Student: The target is the IIB component of a galactitol-specific phosphotransferase system from Anaerolineae, or possibly one domain of it: MDSNKVYKIASVCGAGYATSGWIAARLNDALQLKGIKAEITEVKVVDLALVAANFDLIVSASMLSDIYNVPVVASSSIITGIGFDETLEIIIKKLEEVSDKK

The starting binder is this nanobody: QVQLVESGGGLVQAGDSLRLACAASGITFSGYAVGWFRQAPGKEREYIARIRAYTGSTYYADSVKGRYTISRDNAKNTAYLQMNSLKPEDTANYYCAADGPLGLNEDNTEALYWGQGTQVTVSS

Predicted complex (target, then binder):
Amino acid sequence: MDSNKVYKIASVCGAGYATSGWIAARLNDALQLKGIKAEITEVKVVDLALVAANFDLIVSASMLSDIYNVPVVASSSIITGIGFDETLEIIIKKLEEVSDKK
Amino acid sequence: QVQLVESGGGLVQAGDSLRLACAASGITFSGYAVGWFRQAPGKEREYIARIRAYTGSTYYADSVKGRYTISRDNAKNTAYLQMNSLKPEDTANYYCAADGPLGLNEDNTEALYWGQGTQVTVSS
């Protein structure tokens, strides 16, 4: 795996949230502090099945069906901030798994 | 200031075992991928082992697979390389290295931090 790789992450927050840009920025900042380059794209749940294959990981504020063939981390902490550090560790662990399967 | 200090090298005979240690200060190893490299005189540095920060999954070069084991003890901020069935061709200066969680890959072996090395000499 190239250390310059930019990981493609879908951010799924559900309809009606005005904070979607802020959530993507928070996650990007946190990953950057860990030395992880990521491109975070906000995706609506209704569109996710169409584009999921373009992503290394899906991060969602709410539970998603396990149908996308891409790893999913679902946690409200991406909106609330409560327990975000624990969620971040799970995200990084999933990215390590993605990296090692290539 | 970050410092990685290797220890445990020495002169041994073929077939012997050694355990190398890499003690870190200035960083908390648990958030880093840790790797071991070796360099024999006149040869390019060889990437021989890595342990991931969070999964703990390991990589080994074919030259050492089955004989070497990488491990870590995060409570002691230390990584280890257990080397069994040593051969004269294992003679080298051994370095530990640390990088971000997704670093130290087979196609990119650059690292943020390097130790000074410890010499292992295996006589026949």

Where do they meet?

Tutor: Mainly along the target helix running from E89 to D100. The binder's CDR2 loop gathers around target E96 and D100, while CDR3 reaches a hydrophobic patch formed by target Y7, I36, I92 and L95. Numbering is sequential along each chain, with no antibody scheme. Every structure and binding effect we discuss is computed, not measured.

Student: Each round alters the parent sequence, meaning the best binder so far. The first swap is N108S, in CDR3, where the asparagine rests against target S3. Is binding tightened or loosened?

Tutor: Tightened, by the look of the prediction, so S108 is kept. The serine has no lasting contact with the target, which leaves the gain unexplained.

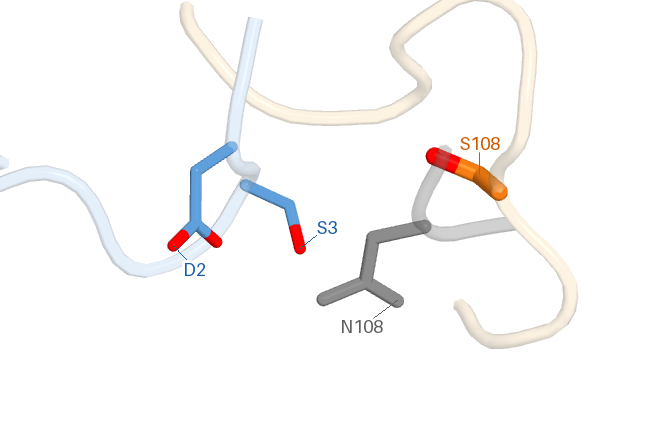
N108S beside target D2 and S3, with the old side chain gray, the new one orange and target residues blue. Dashes in these pictures mark polar contacts in a single prediction; the description keeps to bonds found in a majority of the models.

Student: In CDR2, Y54 lies against target E89, I92, K93 and E96, with a backbone hydrogen bond to E96. Does Y54D bring stronger binding than the parent sequence has?

Tutor: No, predicted binding weakens greatly, and no reliable binding arrangement emerges. Losing the broad ring probably hurts, as may putting a negative charge near two glutamates.

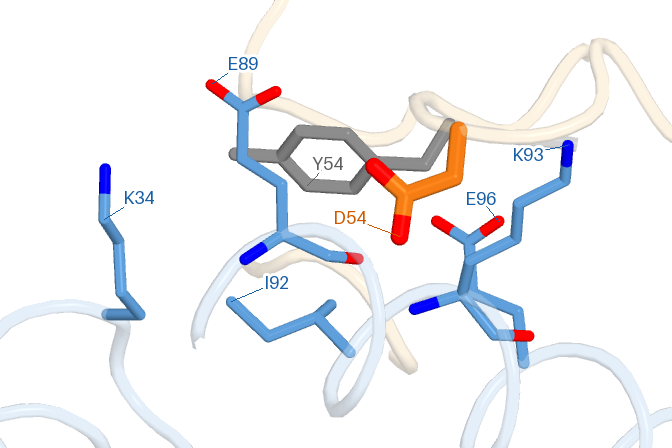
Y54D overlaid on the earlier pose, near target E89, I92, K93 and E96.

Student: Binder G100, in CDR3, only grazes target K34. Is G100Y harmful or helpful?

Tutor: Helpful, the prediction suggests, and it joins the parent sequence. The tyrosine settles against target K34 and G35, although binder R52 loses a hydrogen bond to target S99. The ring plausibly covers surface that glycine cannot reach.

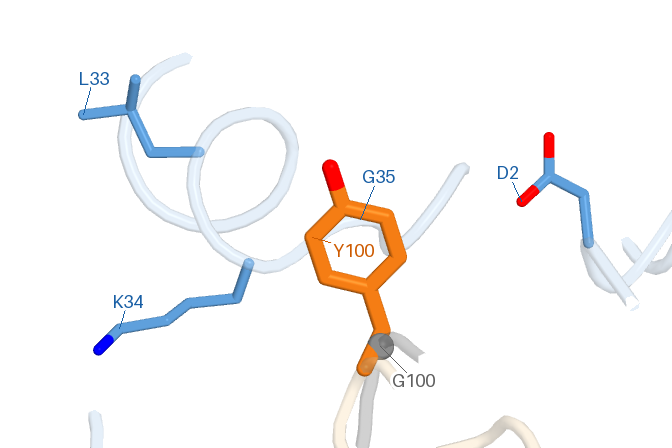
G100Y beside target L33, K34 and G35.

Student: Next come Y54L, T55V, Y100K and L102K. Binder Y54 and T55 lie on the helix, Y100 on target K34 and G35, and L102 on target Y7, I36, L95 and E96. Would this variant improve our hit?

Tutor: No, it is a large predicted setback, with no dependable placement. Lysine in the hydrophobic patch could be costly, but the four effects cannot be separated.

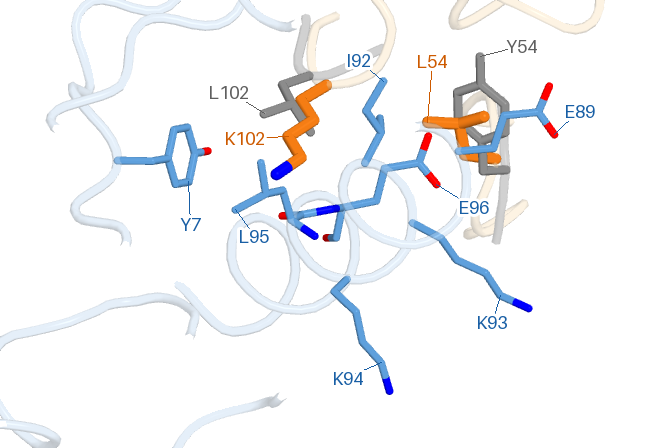
Y54L and L102K overlaid on the earlier pose, near target Y7, I92, L95 and E96.

Student: Binder P101 touches target I92, near those same Y54, T55 and L102 contacts. Tighter or looser binding after Y54H, T55D, P101V and L102I?

Tutor: Far looser, as modelled, and the new contacts are uncertain. Aspartate at 55 might repel target E96 and E97, though any of the swaps could contribute.

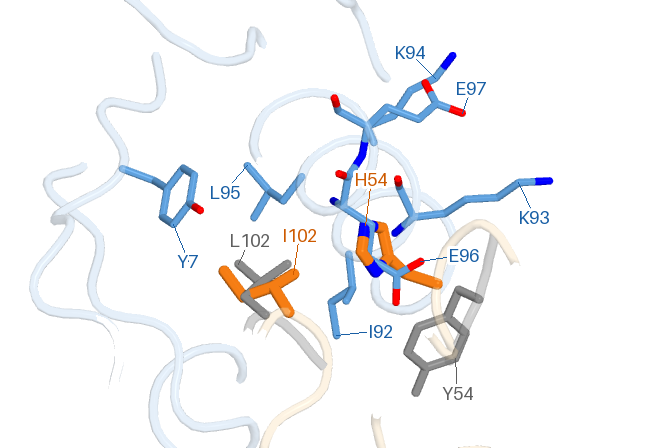
Y54H and L102I overlaid on the earlier pose, near target Y7, I92, K93 and E96.

Student: Binder T55 touches target K93, E96 and E97, and Y100 covers target K34 and G35. Binder F29, in CDR1, and S108 make no regular contact. With F29L, T55S, Y100S and S108G, is binding tightened or loosened?

Tutor: Much loosened, going by the prediction. Binder S55 touches only target E96, keeping both hydrogen bonds to it, and S100 touches only target G35. The shrunken contact may be responsible, despite a salt bridge gained between binder R50 and target D100.

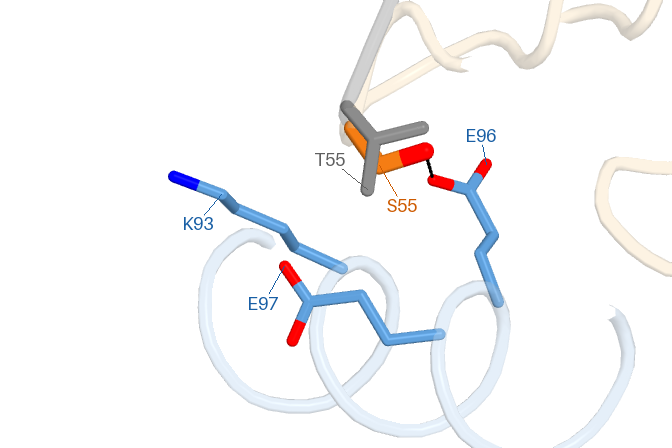
T55S beside target K93, E96 and E97.

Student: F29L and T55S now come with E106F and D107P in CDR3. Of these positions, only T55 steadily touches the target in the parent sequence. Does stronger binding result?

Tutor: Yes, predicted binding strengthens, and all four are carried forward. S55 keeps its hydrogen bonds to target E96, while the other three still make no regular contact. Binder R50 gains the salt bridge to target D100, and Y54 a hydrogen bond to target K34. The loops may settle differently, but no single swap can take the credit.

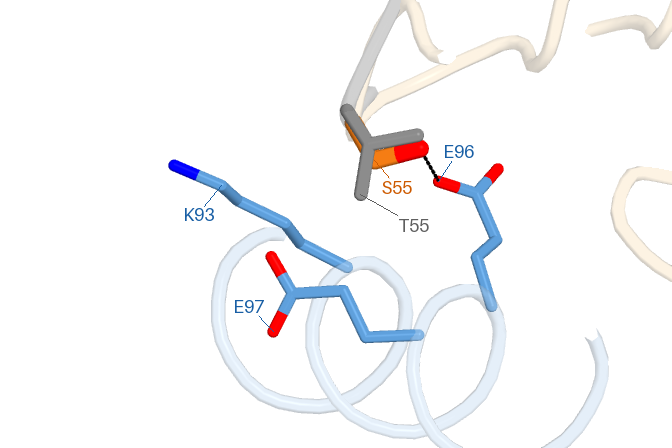
T55S with target K93, E96 and E97 nearby.

Student: Binder R52 forms a salt bridge with target D100, S55 bonds to target E96, L102 occupies the hydrophobic patch, and N105 brushes target S99. Are R52Y, S55R, L102W and N105H together harmful or helpful?

Tutor: Very harmful, according to the prediction, which finds no convincing fit. The lost salt bridge and the bulky tryptophan are both suspects.

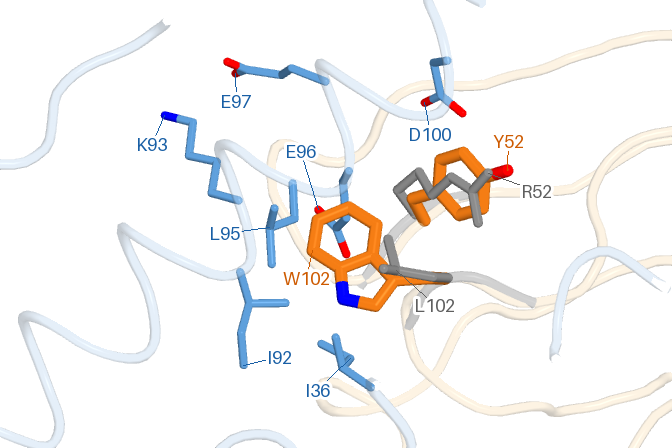
L102W and R52Y overlaid on the earlier pose, near target I36, L95, E96 and D100.

Student: Y100T replaces the ring lying on target K34 and G35. Would it improve on the parent sequence?

Tutor: No, a large setback is predicted. Threonine still touches both residues, but binder Y54 loses its hydrogen bond to target K34. Perhaps the larger ring buries more surface and helps position that lysine.

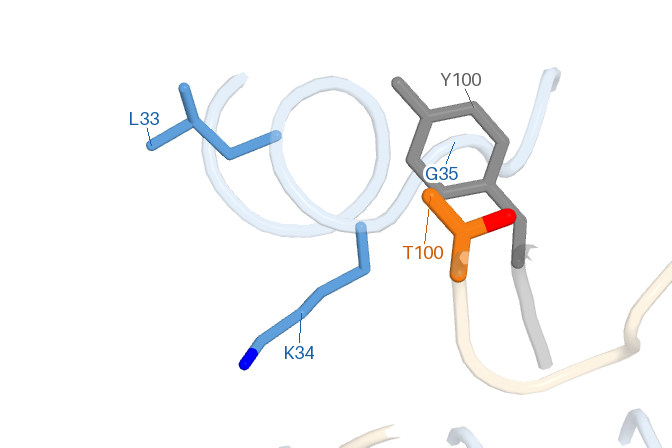
Y100T beside target L33, K34 and G35.

Student: Binder R52 leans on target E96 and pairs with the charge of target D100. Tighter or looser after R52H?

Tutor: Much looser, by prediction. Histidine still touches E96, but offers D100 a hydrogen bond in place of the salt bridge. Binder Y54 and S57 also lose their hydrogen bonds to target K34 and D100, respectively. This acidic spot seems to need arginine's reach and charge.

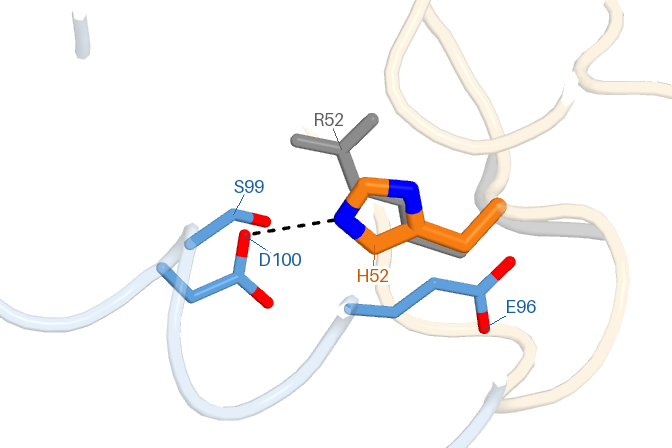
R52H beside target E96, S99 and D100.

Student: Binder L102 nestles among target Y7, I36, L95 and E96. With L102F, is binding tightened or loosened?

Tutor: Sharply loosened in the model, with no trustworthy placement. Phenylalanine is hydrophobic too, so the trouble is probably its size or flat shape.

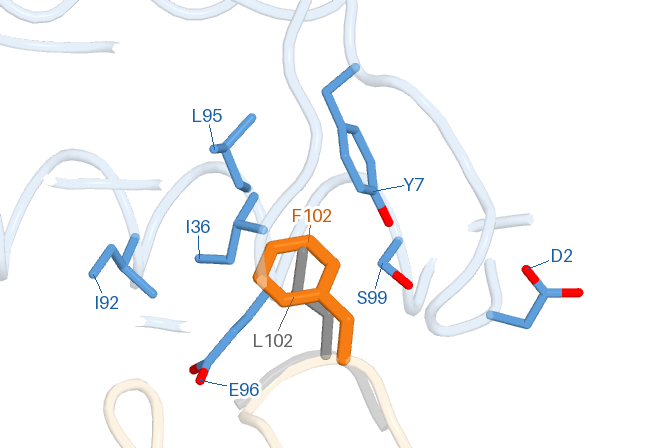
L102F among target Y7, I36, L95 and E96.

Student: Binder S55 hydrogen-bonds to target E96 through both backbone and side chain. Does S55A bring about stronger binding?

Tutor: No, predicted binding roughly matches that of the parent sequence, which keeps S55. Alanine loses the side-chain bond but retains the backbone bond and still touches E96, so the hydroxyl appears dispensable.

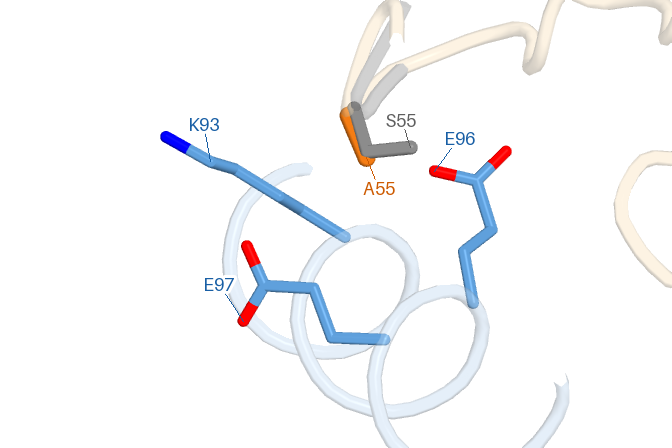
S55A beside target K93, E96 and E97.

Student: Binder Y54 spans the helix and now also bonds to target K34. Is Y54G harmful or helpful?

Tutor: Very harmful, it seems from the model, and the binder's position becomes uncertain. Glycine adds no charge, so the missing ring is the simplest explanation that also fits Y54D.

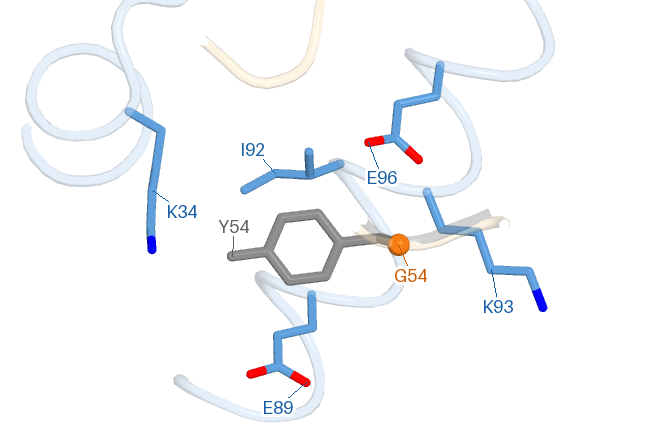
Y54G overlaid on the earlier pose, near target K34, E89, I92, K93 and E96.

Student: Would Y100D, replacing the binder's tyrosine on target K34 and G35, improve our hit?

Tutor: No, it is a major computed setback, without a well-defined complex. Aspartate might look like a partner for the lysine, but charge apparently cannot substitute for the ring's packing.

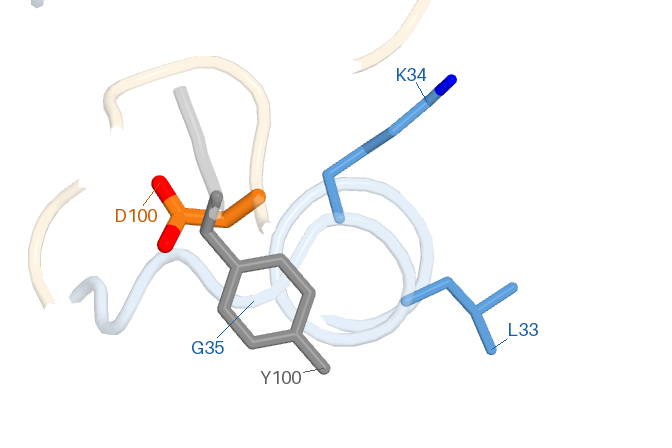
Y100D beside target L33, K34 and G35.

Student: Binder P101 sits against target I92. Tighter or looser after P101H?

Tutor: Far looser is the prediction, and no contacts can be assigned with confidence. Proline may both suit the nonpolar isoleucine and brace the loop carrying binder Y100 and L102.

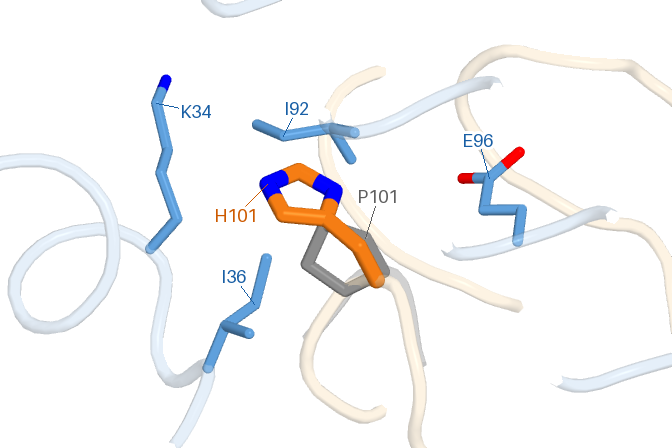
P101H near target K34, I36, I92 and E96.

Student: Binder A53 makes a backbone hydrogen bond to target E96, while Y100, P101 and L102 cover target K34, G35 and the hydrophobic patch. With A53P, Y100S, P101Y and L102F, is binding tightened or loosened?

Tutor: Greatly loosened, as computed, with no clear binding arrangement. L102F is already damaging alone, and proline lacks a backbone NH to donate, which could add to the harm.

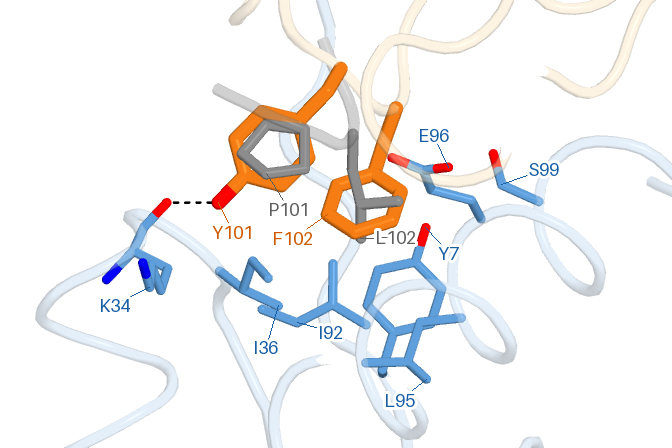
L102F and P101Y near target Y7, I36, I92 and L95.

Student: Binder R50 pairs with target D100, S55 bonds to target E96, L102 fills the patch, and E110 touches target M1. Do R50M, S55E, L102P and E110D bring stronger binding?

Tutor: No, modelled binding weakens severely, and the placement is unreliable. Removing a positive charge and adding a negative one near an acidic helix may hurt, as may losing the leucine.

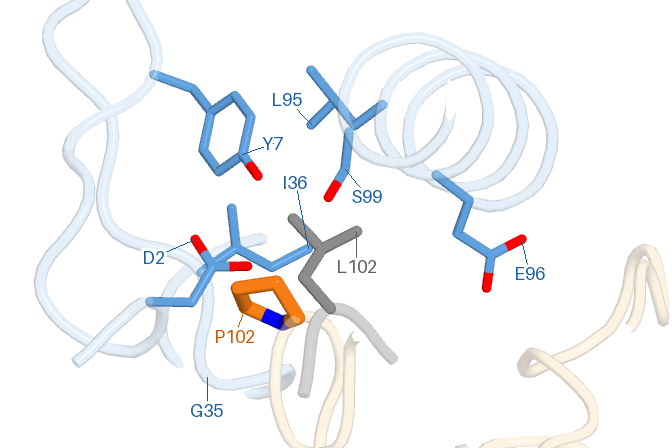
L102P overlaid on the earlier pose, near target Y7, I36, L95 and E96.

Student: Binder Y54 and S55 hold target E96, S57 bonds to target D100, and N105 skims target S99. Are Y54V, S55G, S57F and N105K harmful or helpful?

Tutor: Strongly harmful in the prediction, which settles on no credible fit. That agrees with the other Y54 replacements, although this round does not isolate the cause.

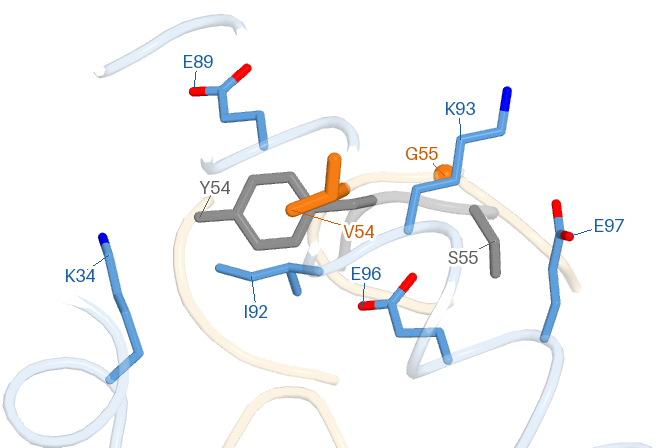
Y54V and S55G near target K34, I92, K93 and E96.

Student: Which design comes out best overall?

Tutor: The one from round seven, carrying F29L, T55S, G100Y, E106F, D107P and N108S. It is predicted to bind far better than the starting nanobody, with a confidently modelled interface.

Its sequence is: QVQLVESGGGLVQAGDSLRLACAASGITLSGYAVGWFRQAPGKEREYIARIRAYSGSTYYADSVKGRYTISRDNAKNTAYLQMNSLKPEDTANYYCAADYPLGLNFPSTEALYWGQGTQVTVSS

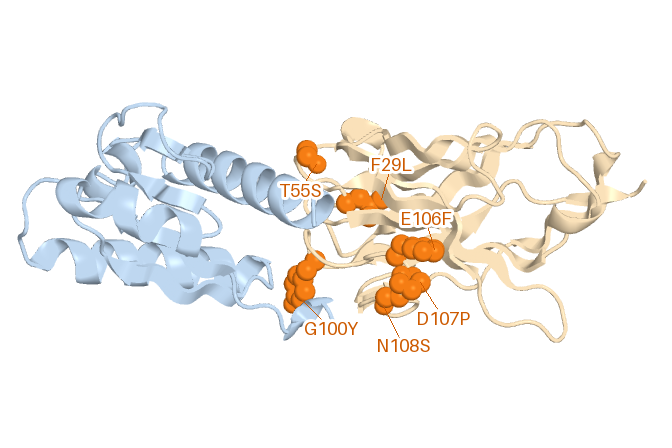
The whole final complex, with the target pale blue, the binder pale orange and side chains that differ from the start as orange spheres.

Student: So what does this target want from a binder?

Tutor: In CDR2, the predictions favor positive and polar side chains facing target D100: arginine at 52, supported by R50 and S57, though those two are never changed alone. Binder positions 53 to 55 supply backbone hydrogen bonds to target E96. Position 54 does best with tyrosine lying across the helix, while serine and alanine serve about equally at 55.

In CDR3, they favor tyrosine at 100 over target K34 and G35, proline at 101 against target I92, and leucine at 102 in the hydrophobic patch. They argue against trading either tyrosine for something small or acidic, putting histidine at 52 or 101, or enlarging the leucine to an aromatic ring.